# Nanobody contacts on a Bullifex DUF2200 protein

The target is a DUF2200 domain-containing protein from Bullifex, possibly just one domain of it.

Target sequence: MDMEKLFNFKLSKIYPLLVAKAQKKNRSEEEVIACIIWLTGYDEEKIKNILLSDITYKDFFVNAPCMNEKRYLVKGSICGIKIEAIEDPIYKDIRILDKLIDDLAKGKSLEKLLP

Starting nanobody: QVQLQESGGGLVQAGGSLRLSCAASGSYTELQVMGWYRQAPGKEREFVAGIDIFGRTYYADSVKGRFTISRDNAKNTVYLQMNSLKPEDTAVYYCAVLVGLFFSSRADDPDDVDYWGQGTQVTVSS

The site is mostly helical. It combines nonpolar target residues (L6, F9, I14, L17 and loop residue C79) with charged ones (K21, K24, K25, R95, D98, D102, K106). All structures and binding effects here are predicted, not measured.

Numbering runs sequentially along each chain, without an antibody scheme. Swaps are always in the binder and are made on the parent, the best design so far, which changes only where stated.

## CDR3 and the nonpolar patch

Design 1 makes L101->R and F102->H in CDR3, and predicted affinity falls. In the parent, L101 rests against target L6, F9 and I14, and F102 against target Y91 and R95. The variant has no reliable pose, plausibly because polar groups replace greasy ones.

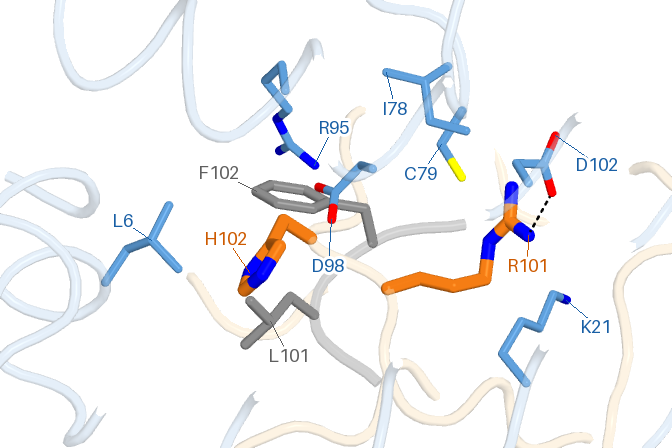
L101->R and F102->H near target L6, R95 and D98, with old side chains gray, new ones orange and target residues blue. Only one of the repeated predictions is pictured each time, with dashes for its possible hydrogen bonds; some don't hold up in repeat predictions, and the text doesn't count them.

Design 2 combines Y28->L in CDR1 with L101->K, F102->L and S105->G in CDR3, and ranks lower. No dependable pose emerges. Lysine puts charge where leucine met the nonpolar patch, and glycine cannot make serine's side-chain hydrogen bond to target D102, but neither effect is isolated.

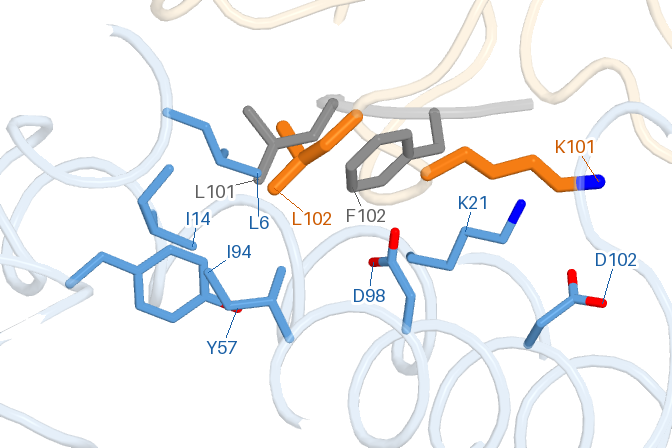
L101->K and F102->L near target L6, I14 and D98.

Design 3 pairs L31->A in CDR1 with Y58->G in CDR2, which is expected to reduce affinity. L31 covers target F9 and L17, and Y58 leans on target C79. Trimming both probably removes too much packing, and the placement becomes uncertain.

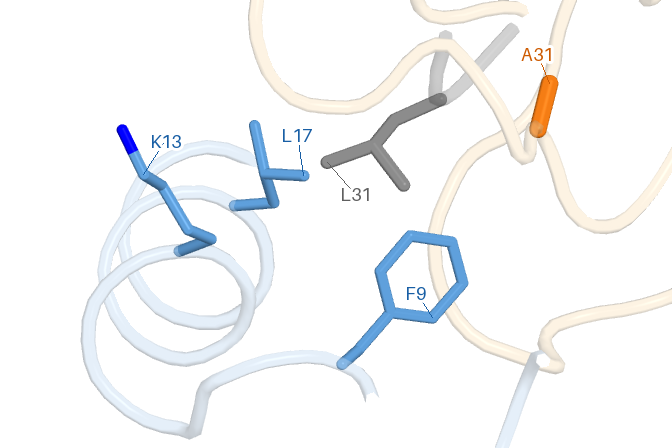
L31->A beside target F9, K13 and L17.

Design 4 carries F54->V in CDR2 with F102->Y, S105->G and D112->P in CDR3, and the modelled interaction gets weaker. Valine offers less surface than the ring lying on target D2, K5 and L6, while proline cannot keep the salt bridges to target K25 and K106. Without a settled pose, these remain possible causes.

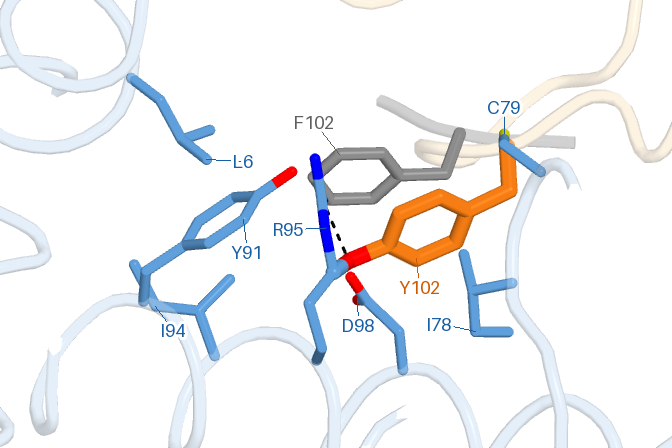
F102->Y near target Y91, I94 and R95.

## CDR2 and the surface around target C79

Design 5 makes Y58->F in CDR2 with L101->M, S104->A and S105->G in CDR3, and predicted affinity is about unchanged. The binder shifts: F58 leaves target C79, M101 only grazes target R95 and D98, and G105 forms a backbone hydrogen bond with target C79. Binder D114 switches its salt bridge from target K24 to K21, and D112 loses target K25. Gains and losses seem to cancel, and the parent stays.

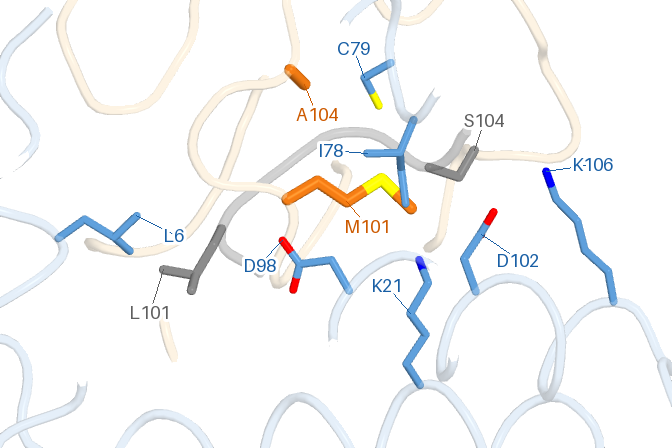
L101->M and S104->A near target L6, C79 and D98.

Design 6 introduces I53->H, F54->H and Y58->K in CDR2 plus L101->Y in CDR3, and is inferior by the computed score. The old side chains pack on target L6, F9 and C79, among others. More polar replacements may suit that surface poorly, and no convincing pose is found.

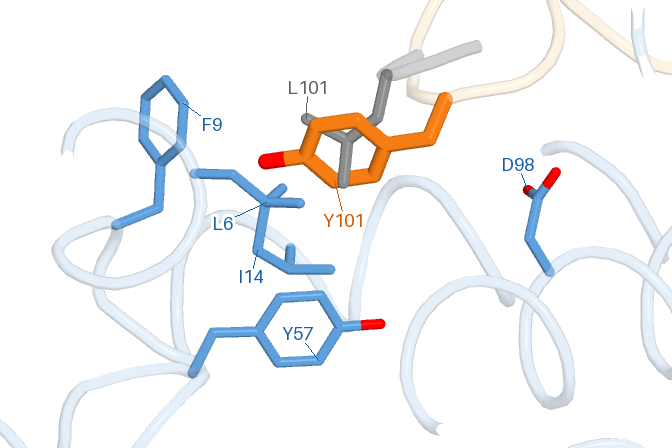
L101->Y near target L6, F9 and I14, with the variant laid onto the parent's pose.

Design 7 joins Y28->L in CDR1 to R56->I in CDR2, and predicted affinity rises. R56 sits near target R95, like charge against like, whereas I56 packs on target M1. L28 gives up tyrosine's contact with target L17, while binder E30 gains a salt bridge to target K13, and binder F47 and F54 reach target C79 and F9. Relieved repulsion is a likely contributor, though the swaps are not separated. This becomes the parent.

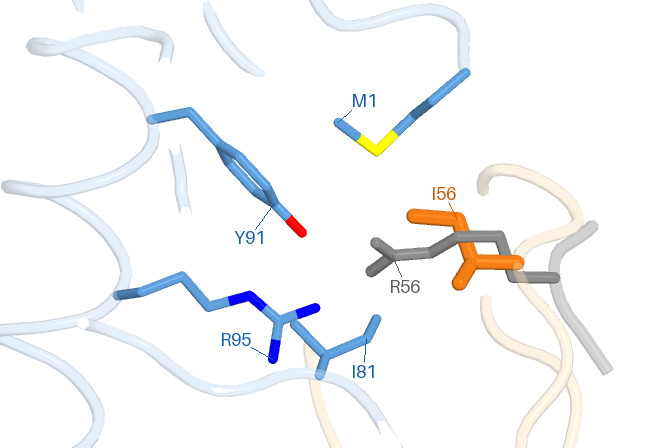
R56->I near target M1, I81 and R95.

Design 8 makes Y58->H in CDR2 with V99->L, G100->S and F103->A in CDR3, and ranks higher. H58 keeps target C79 but loses tyrosine's packing on target I78 and I81 and its hydrogen bond to R95. A103 settles against target C79, where the bulkier ring made only glancing contacts nearby, perhaps letting the loop fit closer. L99 and S100 just brush target L17, and binder E30 turns to target K5. All four swaps carry forward.

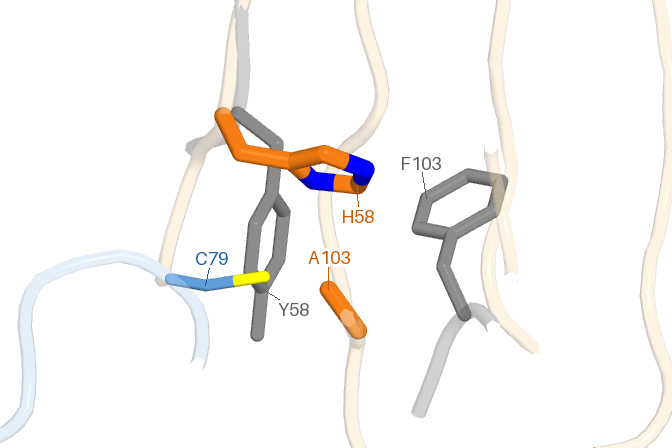
Y58->H and F103->A beside target C79, with the old binder laid onto the new pose.

Design 9 tries A103->S and S104->T in CDR3, and predicted affinity falls sharply. S103 loses the packing on target C79, and T104 loses serine's hydrogen bond to target D102. An added hydroxyl and methyl are small changes, suggesting a close fit here.

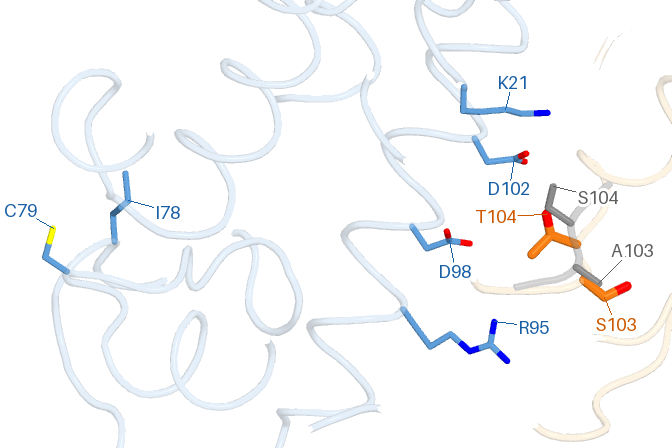
A103->S and S104->T near target C79, D98 and D102.

## The target's N-terminal region and R95 helix

Design 10 combines E30->I in CDR1, F54->P and I56->M in CDR2, and F102->L in CDR3, and ranks far lower. The parent's E30 pairs with target K5, F54 covers target M1 and L6, and F102 lies against target L6, I94, R95 and D98. Removing that charge and both rings may explain why no firm pose survives.

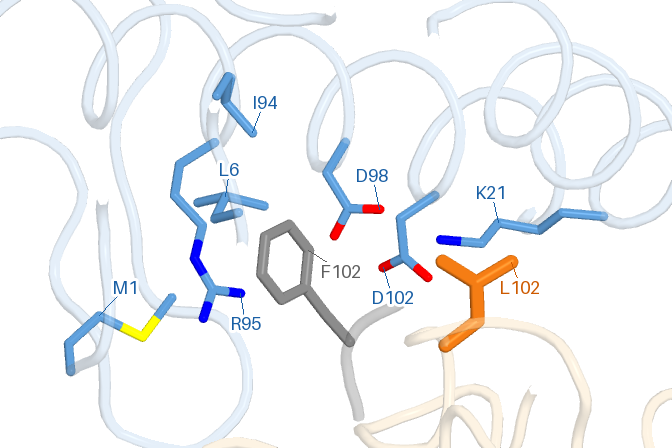
F102->L near target L6, I94 and R95, with the variant laid onto the parent's pose.

Design 11 makes E30->S in CDR1, F54->Y in CDR2, and L101->I and D109->N in CDR3, and is expected to reduce affinity greatly. Neutralizing the acids forfeits salt bridges to target K5 and K25, while the other swaps alter side chains packed on target L6. The pose is unresolved, and so is the cause.

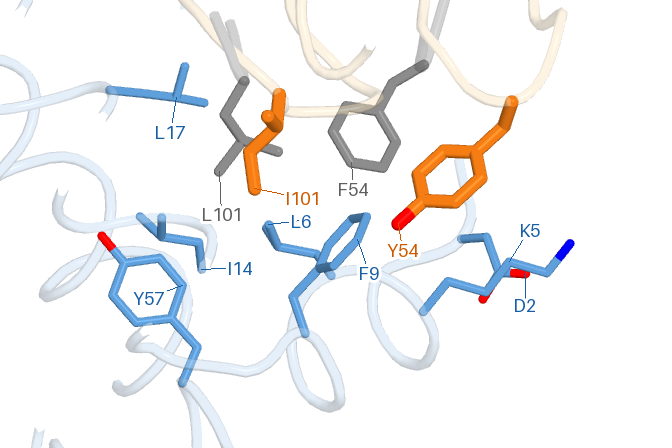
F54->Y and L101->I near target L6, F9 and I14.

Design 12 pairs I56->R in CDR2 with F102->Q in CDR3, and the modelled interaction gets much weaker, with no trustworthy pose. Arginine replaces an isoleucine packed on target I81, and glutamine removes the ring against the target's R95 helix. The starting design binds in the model with R56, so suspicion leans toward the lost ring.

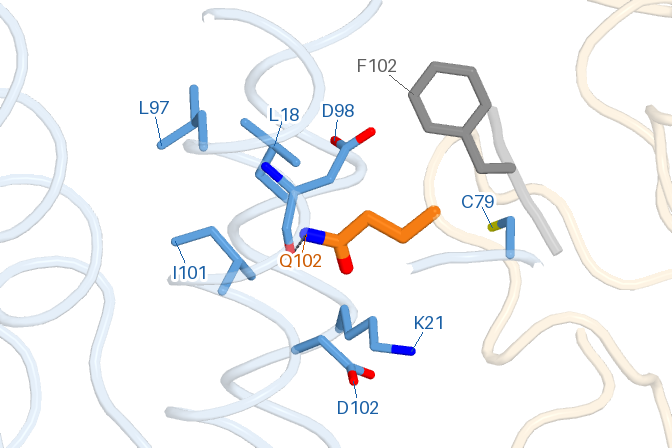
F102->Q near target L97, D98 and I101.

## The helix from target L17 to K25

Design 13 makes S100->M and D114->W in CDR3, and is far inferior by the computed score. W114 packs on target L17 in place of aspartate's salt bridge to target K24, and M100 only skims target K21. The binder moves, and its E30 and L31 lose target K5, K13 and I14. The added bulk may pull CDR1 out of position.

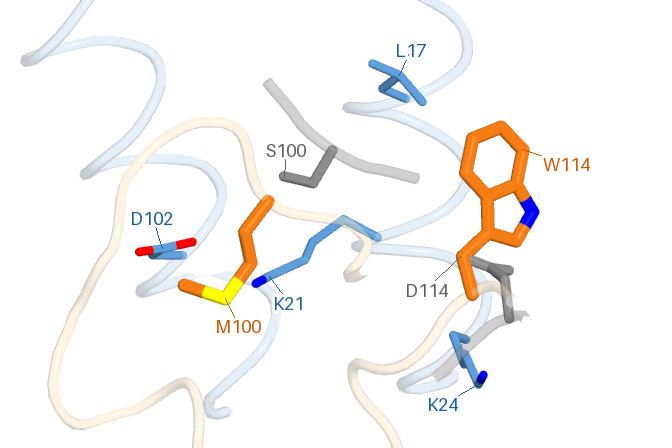
S100->M and D114->W near target L17, K21 and K24.

Design 14 carries E30->D in CDR1 with A103->G, S105->R and D112->E in CDR3, and predicted affinity falls steeply. No clear pose forms. The acids keep their charge but change their reach toward target K5 and K25, and glycine removes the methyl against target C79. Arginine may also crowd the spot where serine hydrogen-bonds to target D102 and K106.

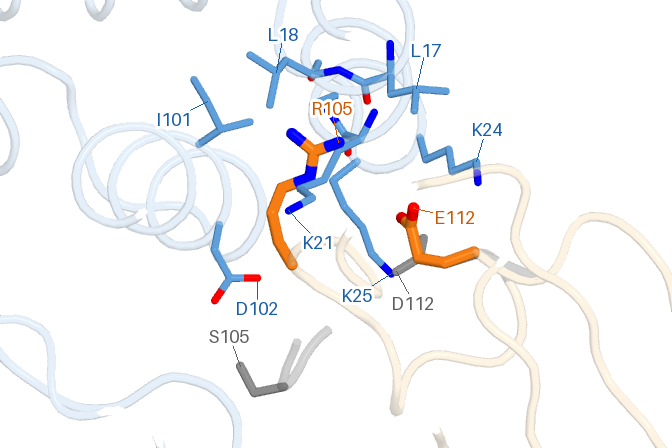
S105->R and D112->E near target K21, K25 and D102, with the variant laid onto the parent's pose.

Design 15 pairs Q32->S in CDR1 with D114->Y in CDR3, and is expected to enhance affinity. The new side chains explain little: S32 grazes target L17, and Y114 only brushes target K24, losing the salt bridge. Binder L28 now packs on target P16 and L17, and L99 joins it on L17, while L31 leaves target I14 and L17 and E30 loses target K5. The gain may come from this repacking, and the design becomes the parent.

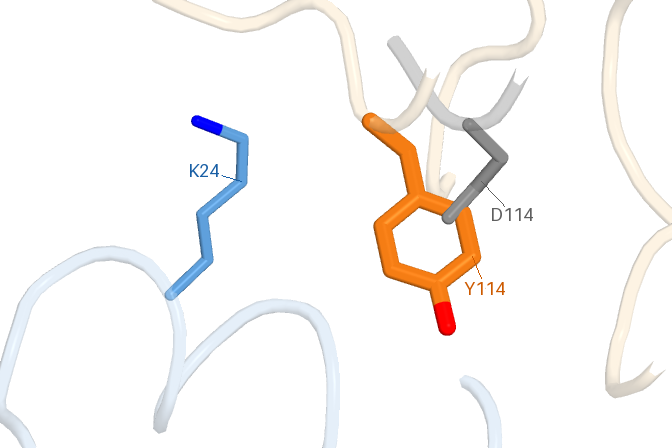
D114->Y beside target K24.

Design 16 makes L31->Y in CDR1 with L99->F, F102->Q and D112->F in CDR3, and ranks much lower, without a credible pose. Rings may be too large where L31 meets target F9 and K13 and L99 lies along target L17, A20, K21 and K24. The F102 ring and the acid paired with target K25 also disappear.

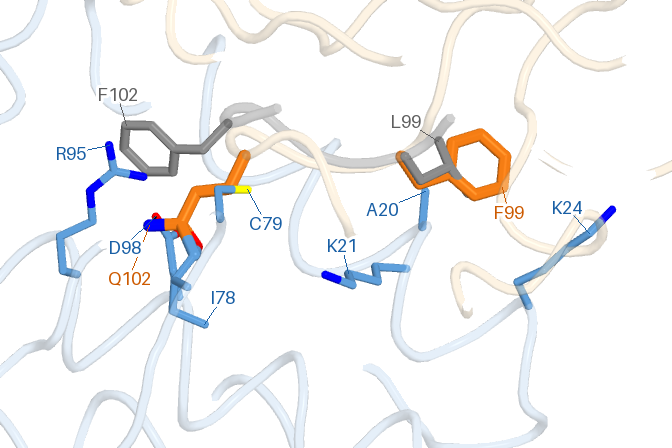
L99->F and F102->Q near target A20, K21, R95 and D98.

Design 17 tries S105->N and D112->Y in CDR3, and the modelled interaction gets weaker. N105 moves from target C79 to I78 and hydrogen-bonds to target D98, while Y112 trades the target K25 salt bridge for packing on K21 and A105. Binder R106 pairs with target D102, but binder S100 and D111 lose hydrogen bonds to target K21 and K24. The new contacts apparently do not repay those losses.

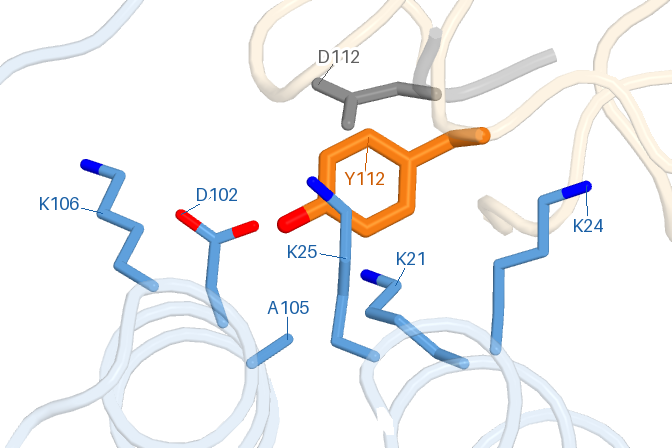
D112->Y near target K21, K25 and A105.

Design 18 combines L28->V in CDR1 with R106->L in CDR3, and predicted affinity falls. The shorter V28 keeps target L17 but misses P16. L106 ends the like-charge encounter with target K106 yet hardly reaches target C79. Binder L99 loses target L17 and D112 loses target K25, which seems to outweigh the relieved repulsion and new contacts elsewhere.

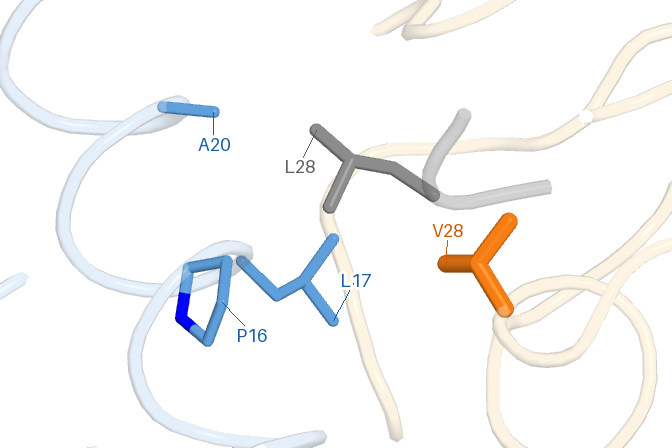
L28->V beside target P16, L17 and A20.

## What the site favors

Design 15 is the best overall, ranking far above the start with a confidently predicted interface. It carries Y28->L, Q32->S, R56->I, Y58->H, V99->L, G100->S, F103->A and D114->Y.

Final nanobody: QVQLQESGGGLVQAGGSLRLSCAASGSLTELSVMGWYRQAPGKEREFVAGIDIFGITHYADSVKGRFTISRDNAKNTVYLQMNSLKPEDTAVYYCAVLLSLFASSRADDPDDVYYWGQGTQVTVSS

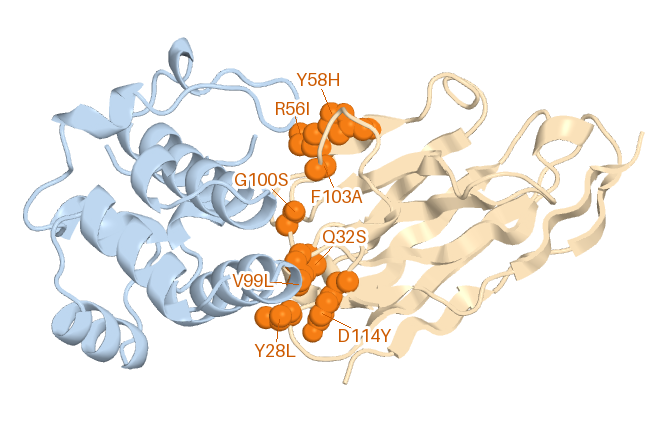
The final complex, with the target pale blue, the binder pale orange and side chains that differ from the start as orange spheres.

The predictions favor phenylalanine at binder positions 54 and 102, covering target M1, L6 and F9 and the I94, R95 and D98 surface. Every design replacing either loses a reliable pose, though always alongside other swaps. Aliphatic side chains suit binder 31 and 53 on target F9, and binder 28 and 99 along the target's L17 helix.

Near target C79 and D102, the predictions favor small residues: alanine at binder 103 and serine at 104 and 105. The target's lysines want polar partners, with binder S100 on K21, the backbone of D111 and V113 on K24, and D112 on K25. The salt bridges from binder 30 and 114 appear dispensable.

The results argue against positive charge at binder 56 or 101, and against replacing D112 or installing methionine at 100 together with tryptophan at 114. Since every design changes several residues, each single-position preference remains an inference.